Researcher: The target is the bacterial protein ElaA: MITWQCLAFNQLNTLQLYQMMMLREEVFVVEQNCPYQDADGKDLQAKHVMAYQDGELVAYARIYTSEPLSAHIGRVVTKASARGKGLGQQLMQQAISQCQQHWPNANIHISAQRYLEDFYQGLGFVICSEPYLEDNIPHIGMEIRAND

The starting minibinder is: MSEEEENEALARENVRELKRLRREGKAGPVDERSLRYIERFLEAMEEEGFEGTPQYAFLRVLREAVREELAQ

Predicted complex (target, then binder):
């Protein structure tokens, strides 16, 4: 059974903080041969969407707001051993729900890797930017508009 | 006991427990990337004024423990 939590940074206990950091690092090592600026200062004011299975963190996303009011989902990762069972979709559904609960009037933005564009469109995201590179990986801005 | 002293004591206990879990194979290993990540996280916390938090104390003590492990 998967247990879902959404925690502010100061609500993370030490094991949860460690598990989050290790899971985010694990994915970046798999995706890139180059350094990645993962710790960008936004974690401290963000909410952390976490999925636990048998005491293990198996999926994670970060949500936060910016001004003018916009919600953001990022740092979307699933543990490799837990992939292929719809966990990524469940994670995004939880993150969207948490954004809507906490910030019901905010558009929800992601910076999506382009190869996942169809996946995010299936969740209700629409393209809202031109393509760009982030850490030399093709990305595109996508959003779910509030009040649509 | 001051809040700072309490945070440090808890941090040392939590790092000790984490090291035990790693030796038992119940927590993942650490490497140079882990150390860099911990250091960058600490820098971000310092920039935002989070030095007084239990999370900061934990990561500072963890950083030193990982440095020692990697030096061996």
């Amino acid at each position: 059974m998967i247990t879902w939590q959404c925690l502010a940074f100061n609500q993370l206990n030490t094991l949860q903080l460690y598990q989050m950091m290790m899971l985010r690092e694990e994915v970046f090592v798999v995706e890139q041969n180059c350094p990645y600026q993962d710790a960008d200062g936004k974690d401290l004011q963000a909410k952390h969407v976490m999925a636990y299975q048998d005491g293990e963190l198996v999926a994670y996303a970060r949500i936060y707001t910016s001004e003018p009011l916009s919600a953001h989902i990022g740092r979307v990762v699933t543990k490799a051993s837990a992939r292929g069972k719809g966990l990524g979709q469940q994670l995004m559904q939880q993150a969207i729900s948490q954004c809507q609960q906490h910030w019901p009037n905010a558009n929800i933005h992601i910076s999506a890797q382009r190869y996942l564009e169809d996946f995010y469109q299936g969740l209700g995201f629409v393209i809202c930017s031109e393509p760009y590179l982030e850490d030399n990986i093709p990305h595109i801005g996508m959003e779910i508009r509030a009040n649509d | 006991m001051s809040e700072e002293e309490e945070n440090e004591a808890l941090a040392r206990e939590n790092v000790r427990e984490l090291k035990r879990l790693r030796r038992e194979g119940k927590a993942g290993p650490v490497d140079e990337r882990s150390l860099r990540y911990i250091e960058r996280f600490l820098e971000a916390m310092e920039e935002e004024g989070f030095e007084g938090t239990p999370q900061y104390a934990f990561l500072r003590v963890l950083r030193e423990a990982v440095r020692e492990e990697l030096a061996q």

Modeller: All structures and changes in binding described here are predicted, not measured.

Researcher: Is F41->W with Q55->E in the binder favourable or unfavourable for binding?

Modeller: Unfavourable in the prediction, so the starting sequence remains the baseline. In helix 2, W41 keeps phenylalanine's contacts with target F9, M20, M21, A39 and D43. In helix 3, E55 loses glutamine's hydrogen bonds to the target backbone at N10 and L12, probably because glutamate lacks the amide donor. Either mutation could be responsible.

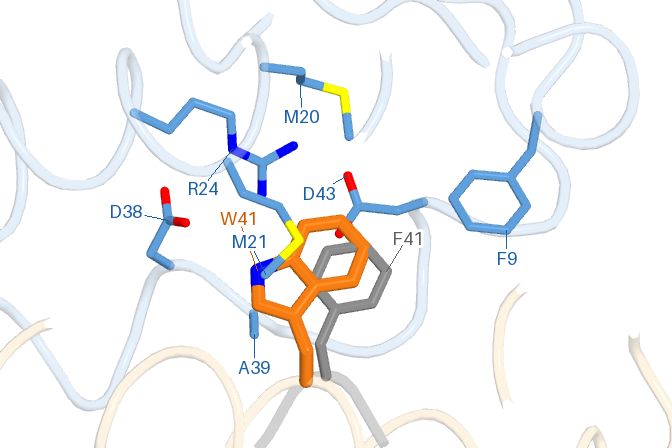
Binder F41->W, old side chain gray and new orange, with target residues including F9, M20 and M21 in blue. Only one of the repeated predictions is pictured each time, with dashes for its possible hydrogen bonds; the text counts only contacts that most of the models share.

Researcher: Is the Q55->A variant predicted to be the better binder?

Modeller: No, predicted worse. Alanine still touches target F9, but gives up target L17 and the backbone hydrogen bonds, suggesting it is too short here.

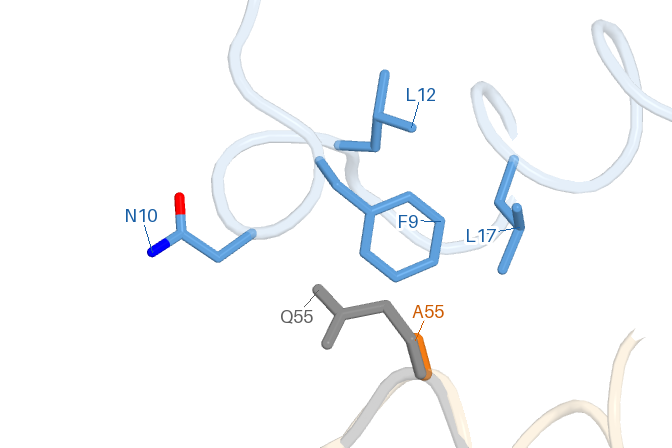
Binder Q55->A beside target F9, N10, L12 and L17.

Researcher: Is I38->E with L59->I tolerated without loss of affinity?

Modeller: No, predicted affinity falls. Position 38 in helix 2 still only grazes target M21, and position 59 in helix 3 still meets target L17 and M21. Binder R33 even gains a hydrogen bond to the backbone of target V29, so the contacts don't explain the loss.

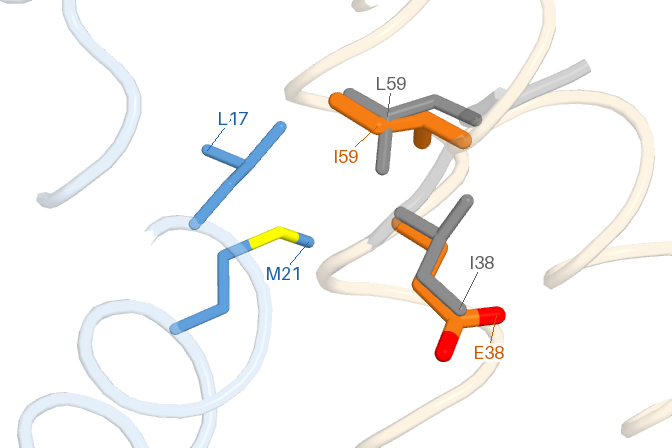
Binder L59->I and I38->E with target L17 and M21.

Researcher: Do Y37->E and F58->E make the binder stick better?

Modeller: No, modelled binding is far worse, and the binder cannot be placed reliably. In helix 2, Y37 lies against target M21, E25 and D38 and hydrogen-bonds to target R24 and D38. In helix 3, F58 covers target T14 and Y18. The glutamates plausibly sacrifice that packing and bring negative charge to an acidic patch.

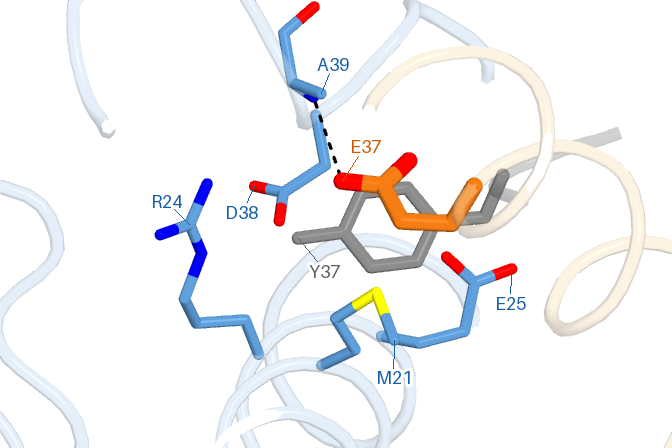
Binder Y37->E with target M21, R24, E25 and D38.

Researcher: Is F41->K favourable or unfavourable?

Modeller: Predicted to be strongly unfavourable, with no dependable bound structure. F41 sits among target F9, M20 and M21, so lysine would probably bury a charge in a largely nonpolar pocket.

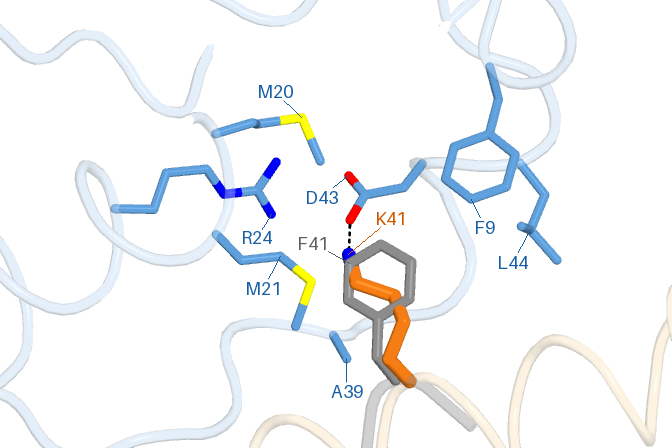
Binder F41->K with target F9, M20, M21 and D43.

Researcher: Is the design with Y37->I and F58->K the better binder?

Modeller: No, predicted far worse, and its position on the target is uncertain. Isoleucine cannot make tyrosine's side-chain hydrogen bonds, and lysine removes the ring beside target Y18. Both replacement pairs at these positions fare badly, suggesting that at least one ring matters.

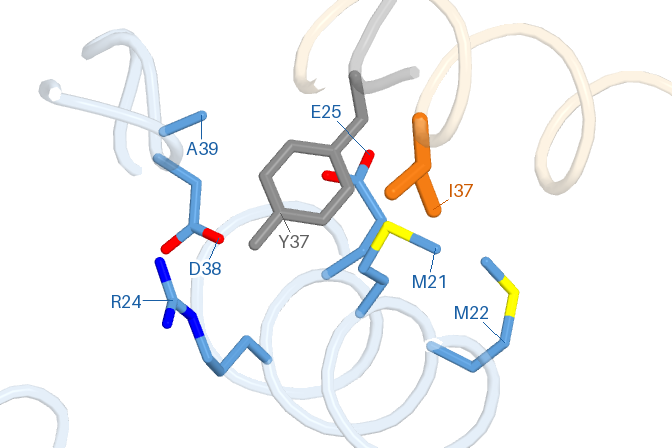
Binder Y37->I with target M21, R24, E25 and D38.

Researcher: Are R33->P and F58->K tolerated together?

Modeller: No, expected affinity drops sharply, and no convincing complex emerges. In the baseline, R33 rests against target V29. Proline may distort helix 2, while lysine may forfeit the packing against target T14 and Y18; the effects cannot be separated.

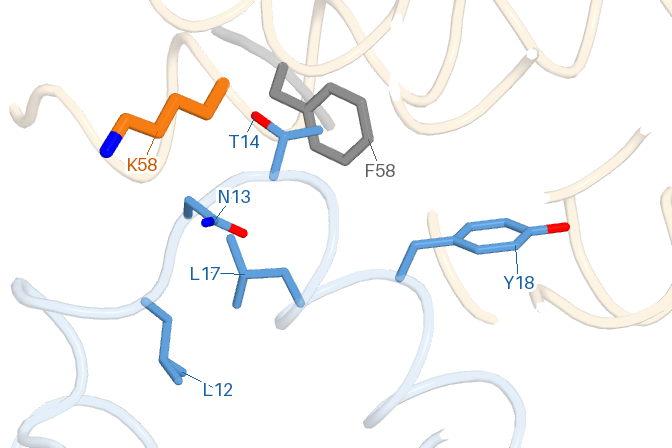
Binder F58->K with target T14, L17 and Y18.

Researcher: Do N14->E and A27->G strengthen binding?

Modeller: No, predicted binding weakens. In helix 1, E14 keeps asparagine's hydrogen bond and contact with target T14, while loop residue 27 loses a faint touch on target Y18. Glycine might loosen the loop, but the contacts offer little explanation.

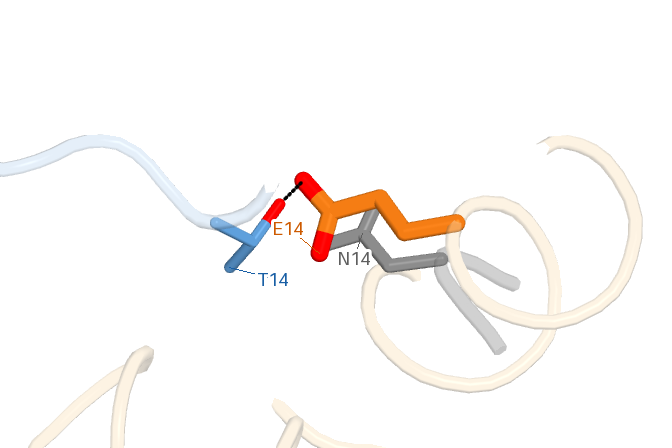
Binder N14->E beside target T14.

Researcher: Is M45->V with L62->I favourable or unfavourable?

Modeller: Unfavourable, as computed. In helix 3, I62 adds target T14 and M21 to leucine's contact with target Y18. In helix 2, however, V45 hardly reaches target F9 and L44, which methionine covers. That loss may outweigh the gains.

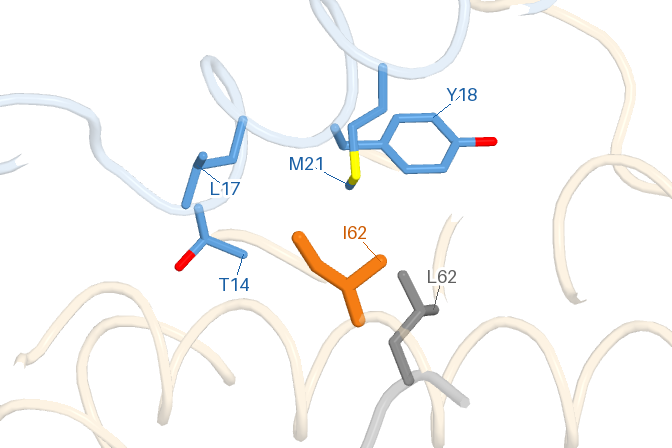
Binder L62->I with target T14, L17, Y18 and M21.

Researcher: Is the design with F41->W and Q55->L the better binder?

Modeller: Yes, predicted better, and it becomes the baseline. W41 keeps the pocket contacts and adds target L17. L55 gives up glutamine's hydrogen bonds but meets target T14 as well as F9 and L17. The earlier W41 design differs only in having E55, so leucine appears to suit this nonpolar patch better than glutamate. Tryptophan's own contribution remains unknown.

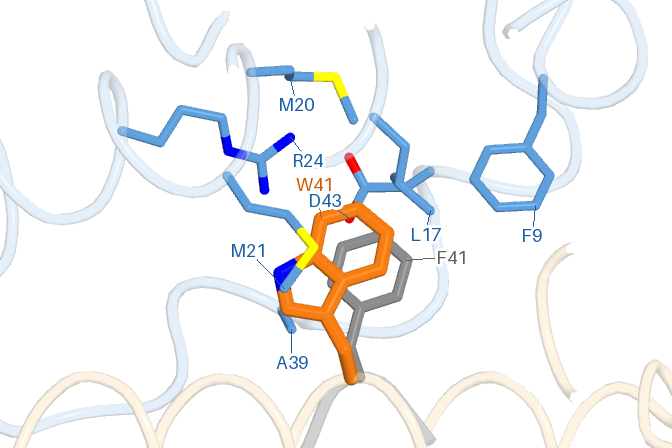
Binder F41->W with target F9, L17, M20 and M21.

Researcher: Is L55->A tolerated without loss of affinity?

Modeller: No, the predicted loss is large. Alanine retains target F9 but loses target T14 and L17, and binder R33 loses its contact with target V30. Leucine's bulk seems to fill space that alanine leaves empty.

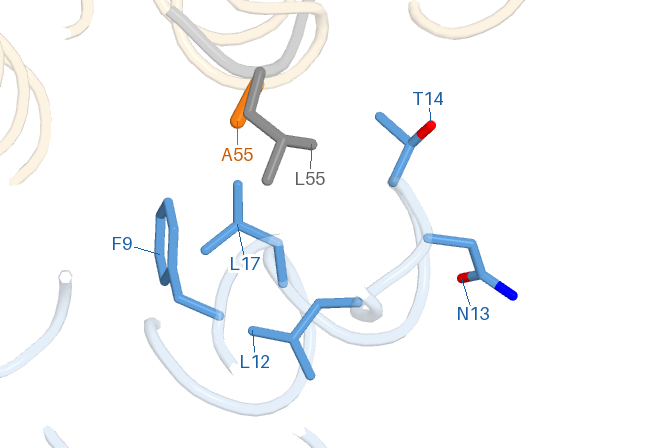
Binder L55->A with target F9, T14 and L17.

Researcher: Does F50->Y with L55->A make the binder stick better?

Modeller: No, modelled binding is worse. A55 again loses target T14 and L17, while loop residue Y50 keeps phenylalanine's contacts with target F9 and L44. The drop is smaller than with L55->A alone, so tyrosine may compensate somewhat, though the contacts don't show how.

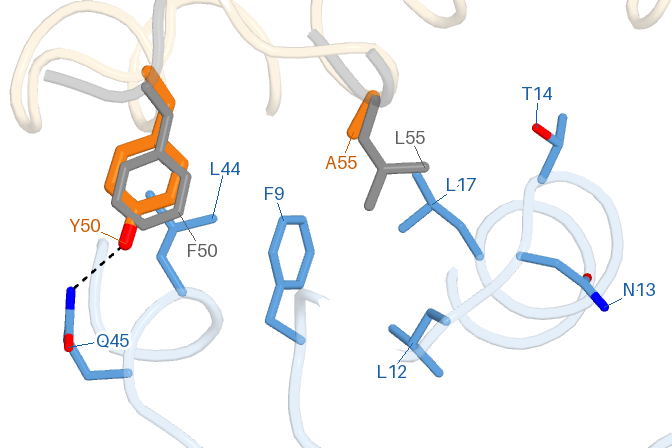
Binder L55->A and F50->Y with target F9, T14, L17 and L44.

Researcher: Are N14->D and D31->S favourable or unfavourable together?

Modeller: Favourable in the prediction, and both join the baseline. D14 hydrogen-bonds to target T14, which N14 only touches in the preceding baseline. In the loop, S31 removes a negative charge near target E25, probably easing repulsion. Binder R22 also gains a hydrogen bond to target Y18. Neither mutation can be credited alone.

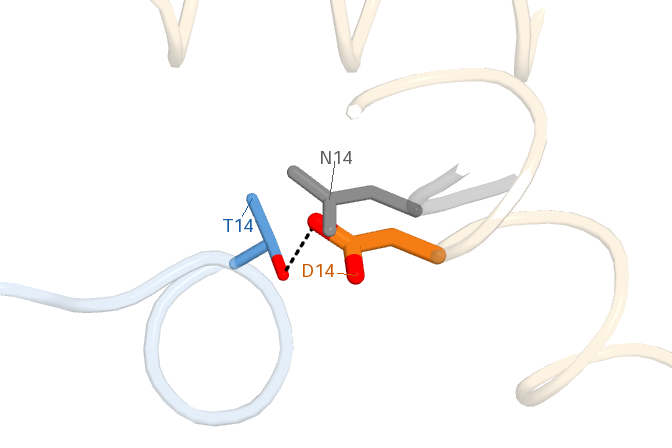
Binder N14->D beside target T14.

Researcher: Is the variant with R33->G and S34->I the better binder?

Modeller: No, predicted worse. Glycine loses arginine's contact with target V30 and may destabilise helix 2. I34 lies against target M22 and E25, but the hydrogen bonds from S34 to that glutamate disappear, which may be a poor exchange. Binder W41 also loses target A39.

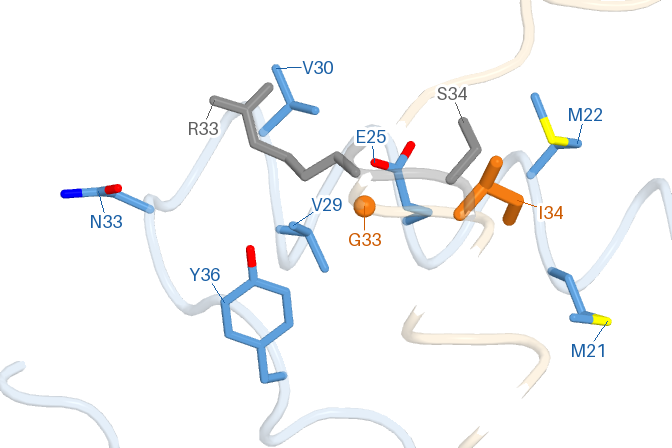
Binder S34->I and R33->G with target M22, E25, V29 and V30.

Researcher: Is L55->F tolerated?

Modeller: No, computed affinity falls steeply. The ring keeps leucine's partners and adds target L12, but binder M45 and F50 lose target F9, and binder L59 loses target L17. Phenylalanine seems too bulky, prying its neighbours off the surface.

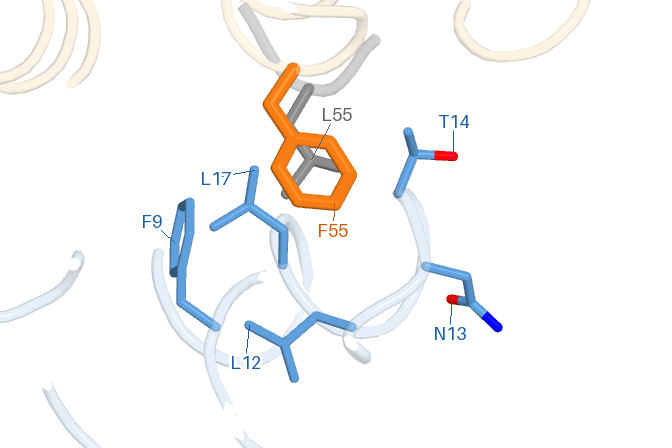
Binder L55->F with target F9, L12, T14 and L17.

Researcher: Does G28->P make the binder stick better?

Modeller: Yes, predicted binding improves, and the mutation is kept. This loop residue retains its backbone hydrogen bond to target Y18, and the proline ring now nestles against target Y18 and M22. It may also stiffen the loop in its bound shape.

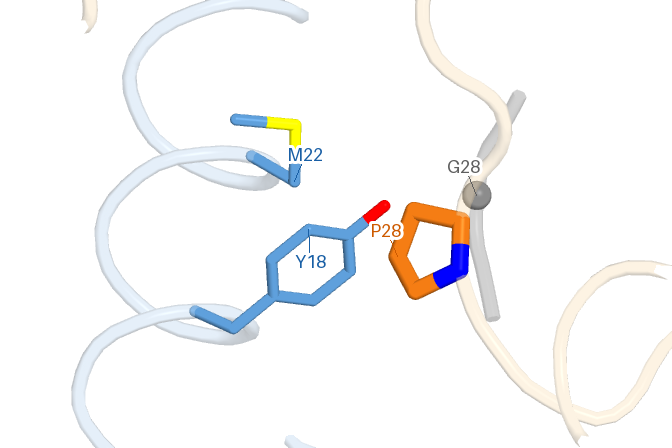
Binder G28->P with target Y18 and M22.

Researcher: Which design is best overall?

Modeller: That last one, carrying N14->D, G28->P, D31->S, F41->W and Q55->L. It is predicted to bind far better than the start, with a confidently modelled interface. Its sequence is: MSEEEENEALAREDVRELKRLRREGKAPPVSERSLRYIERWLEAMEEEGFEGTPLYAFLRVLREAVREELAQ

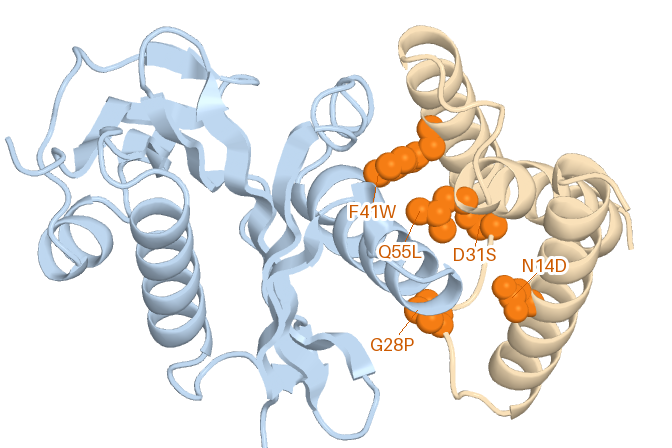
The final complex, target pale blue and binder pale orange, with side chains that differ from the start as orange spheres.

Researcher: What does this target want from a binder?

Modeller: The predictions favour a closely fitted nonpolar face over target F9, L17, M20 and M21. That means an aromatic ring at binder position 41 rather than lysine, and leucine at 55, where alanine seems too small, phenylalanine too large and glutamate too polar. Binder M45, F50 and L59 complete this face. Binder Y37 and F58 are best kept, although they are only ever changed in paired mutations.

Around that core, the predictions favour proline at binder position 28 against target Y18 and M22, and the combination of binder D14, hydrogen-bonding to target T14, with a neutral serine at binder position 31. Near target E25, they point towards keeping the hydrogen bonds of binder S34 and avoiding acidic side chains. More tentatively, they argue against proline or glycine at binder position 33 in helix 2.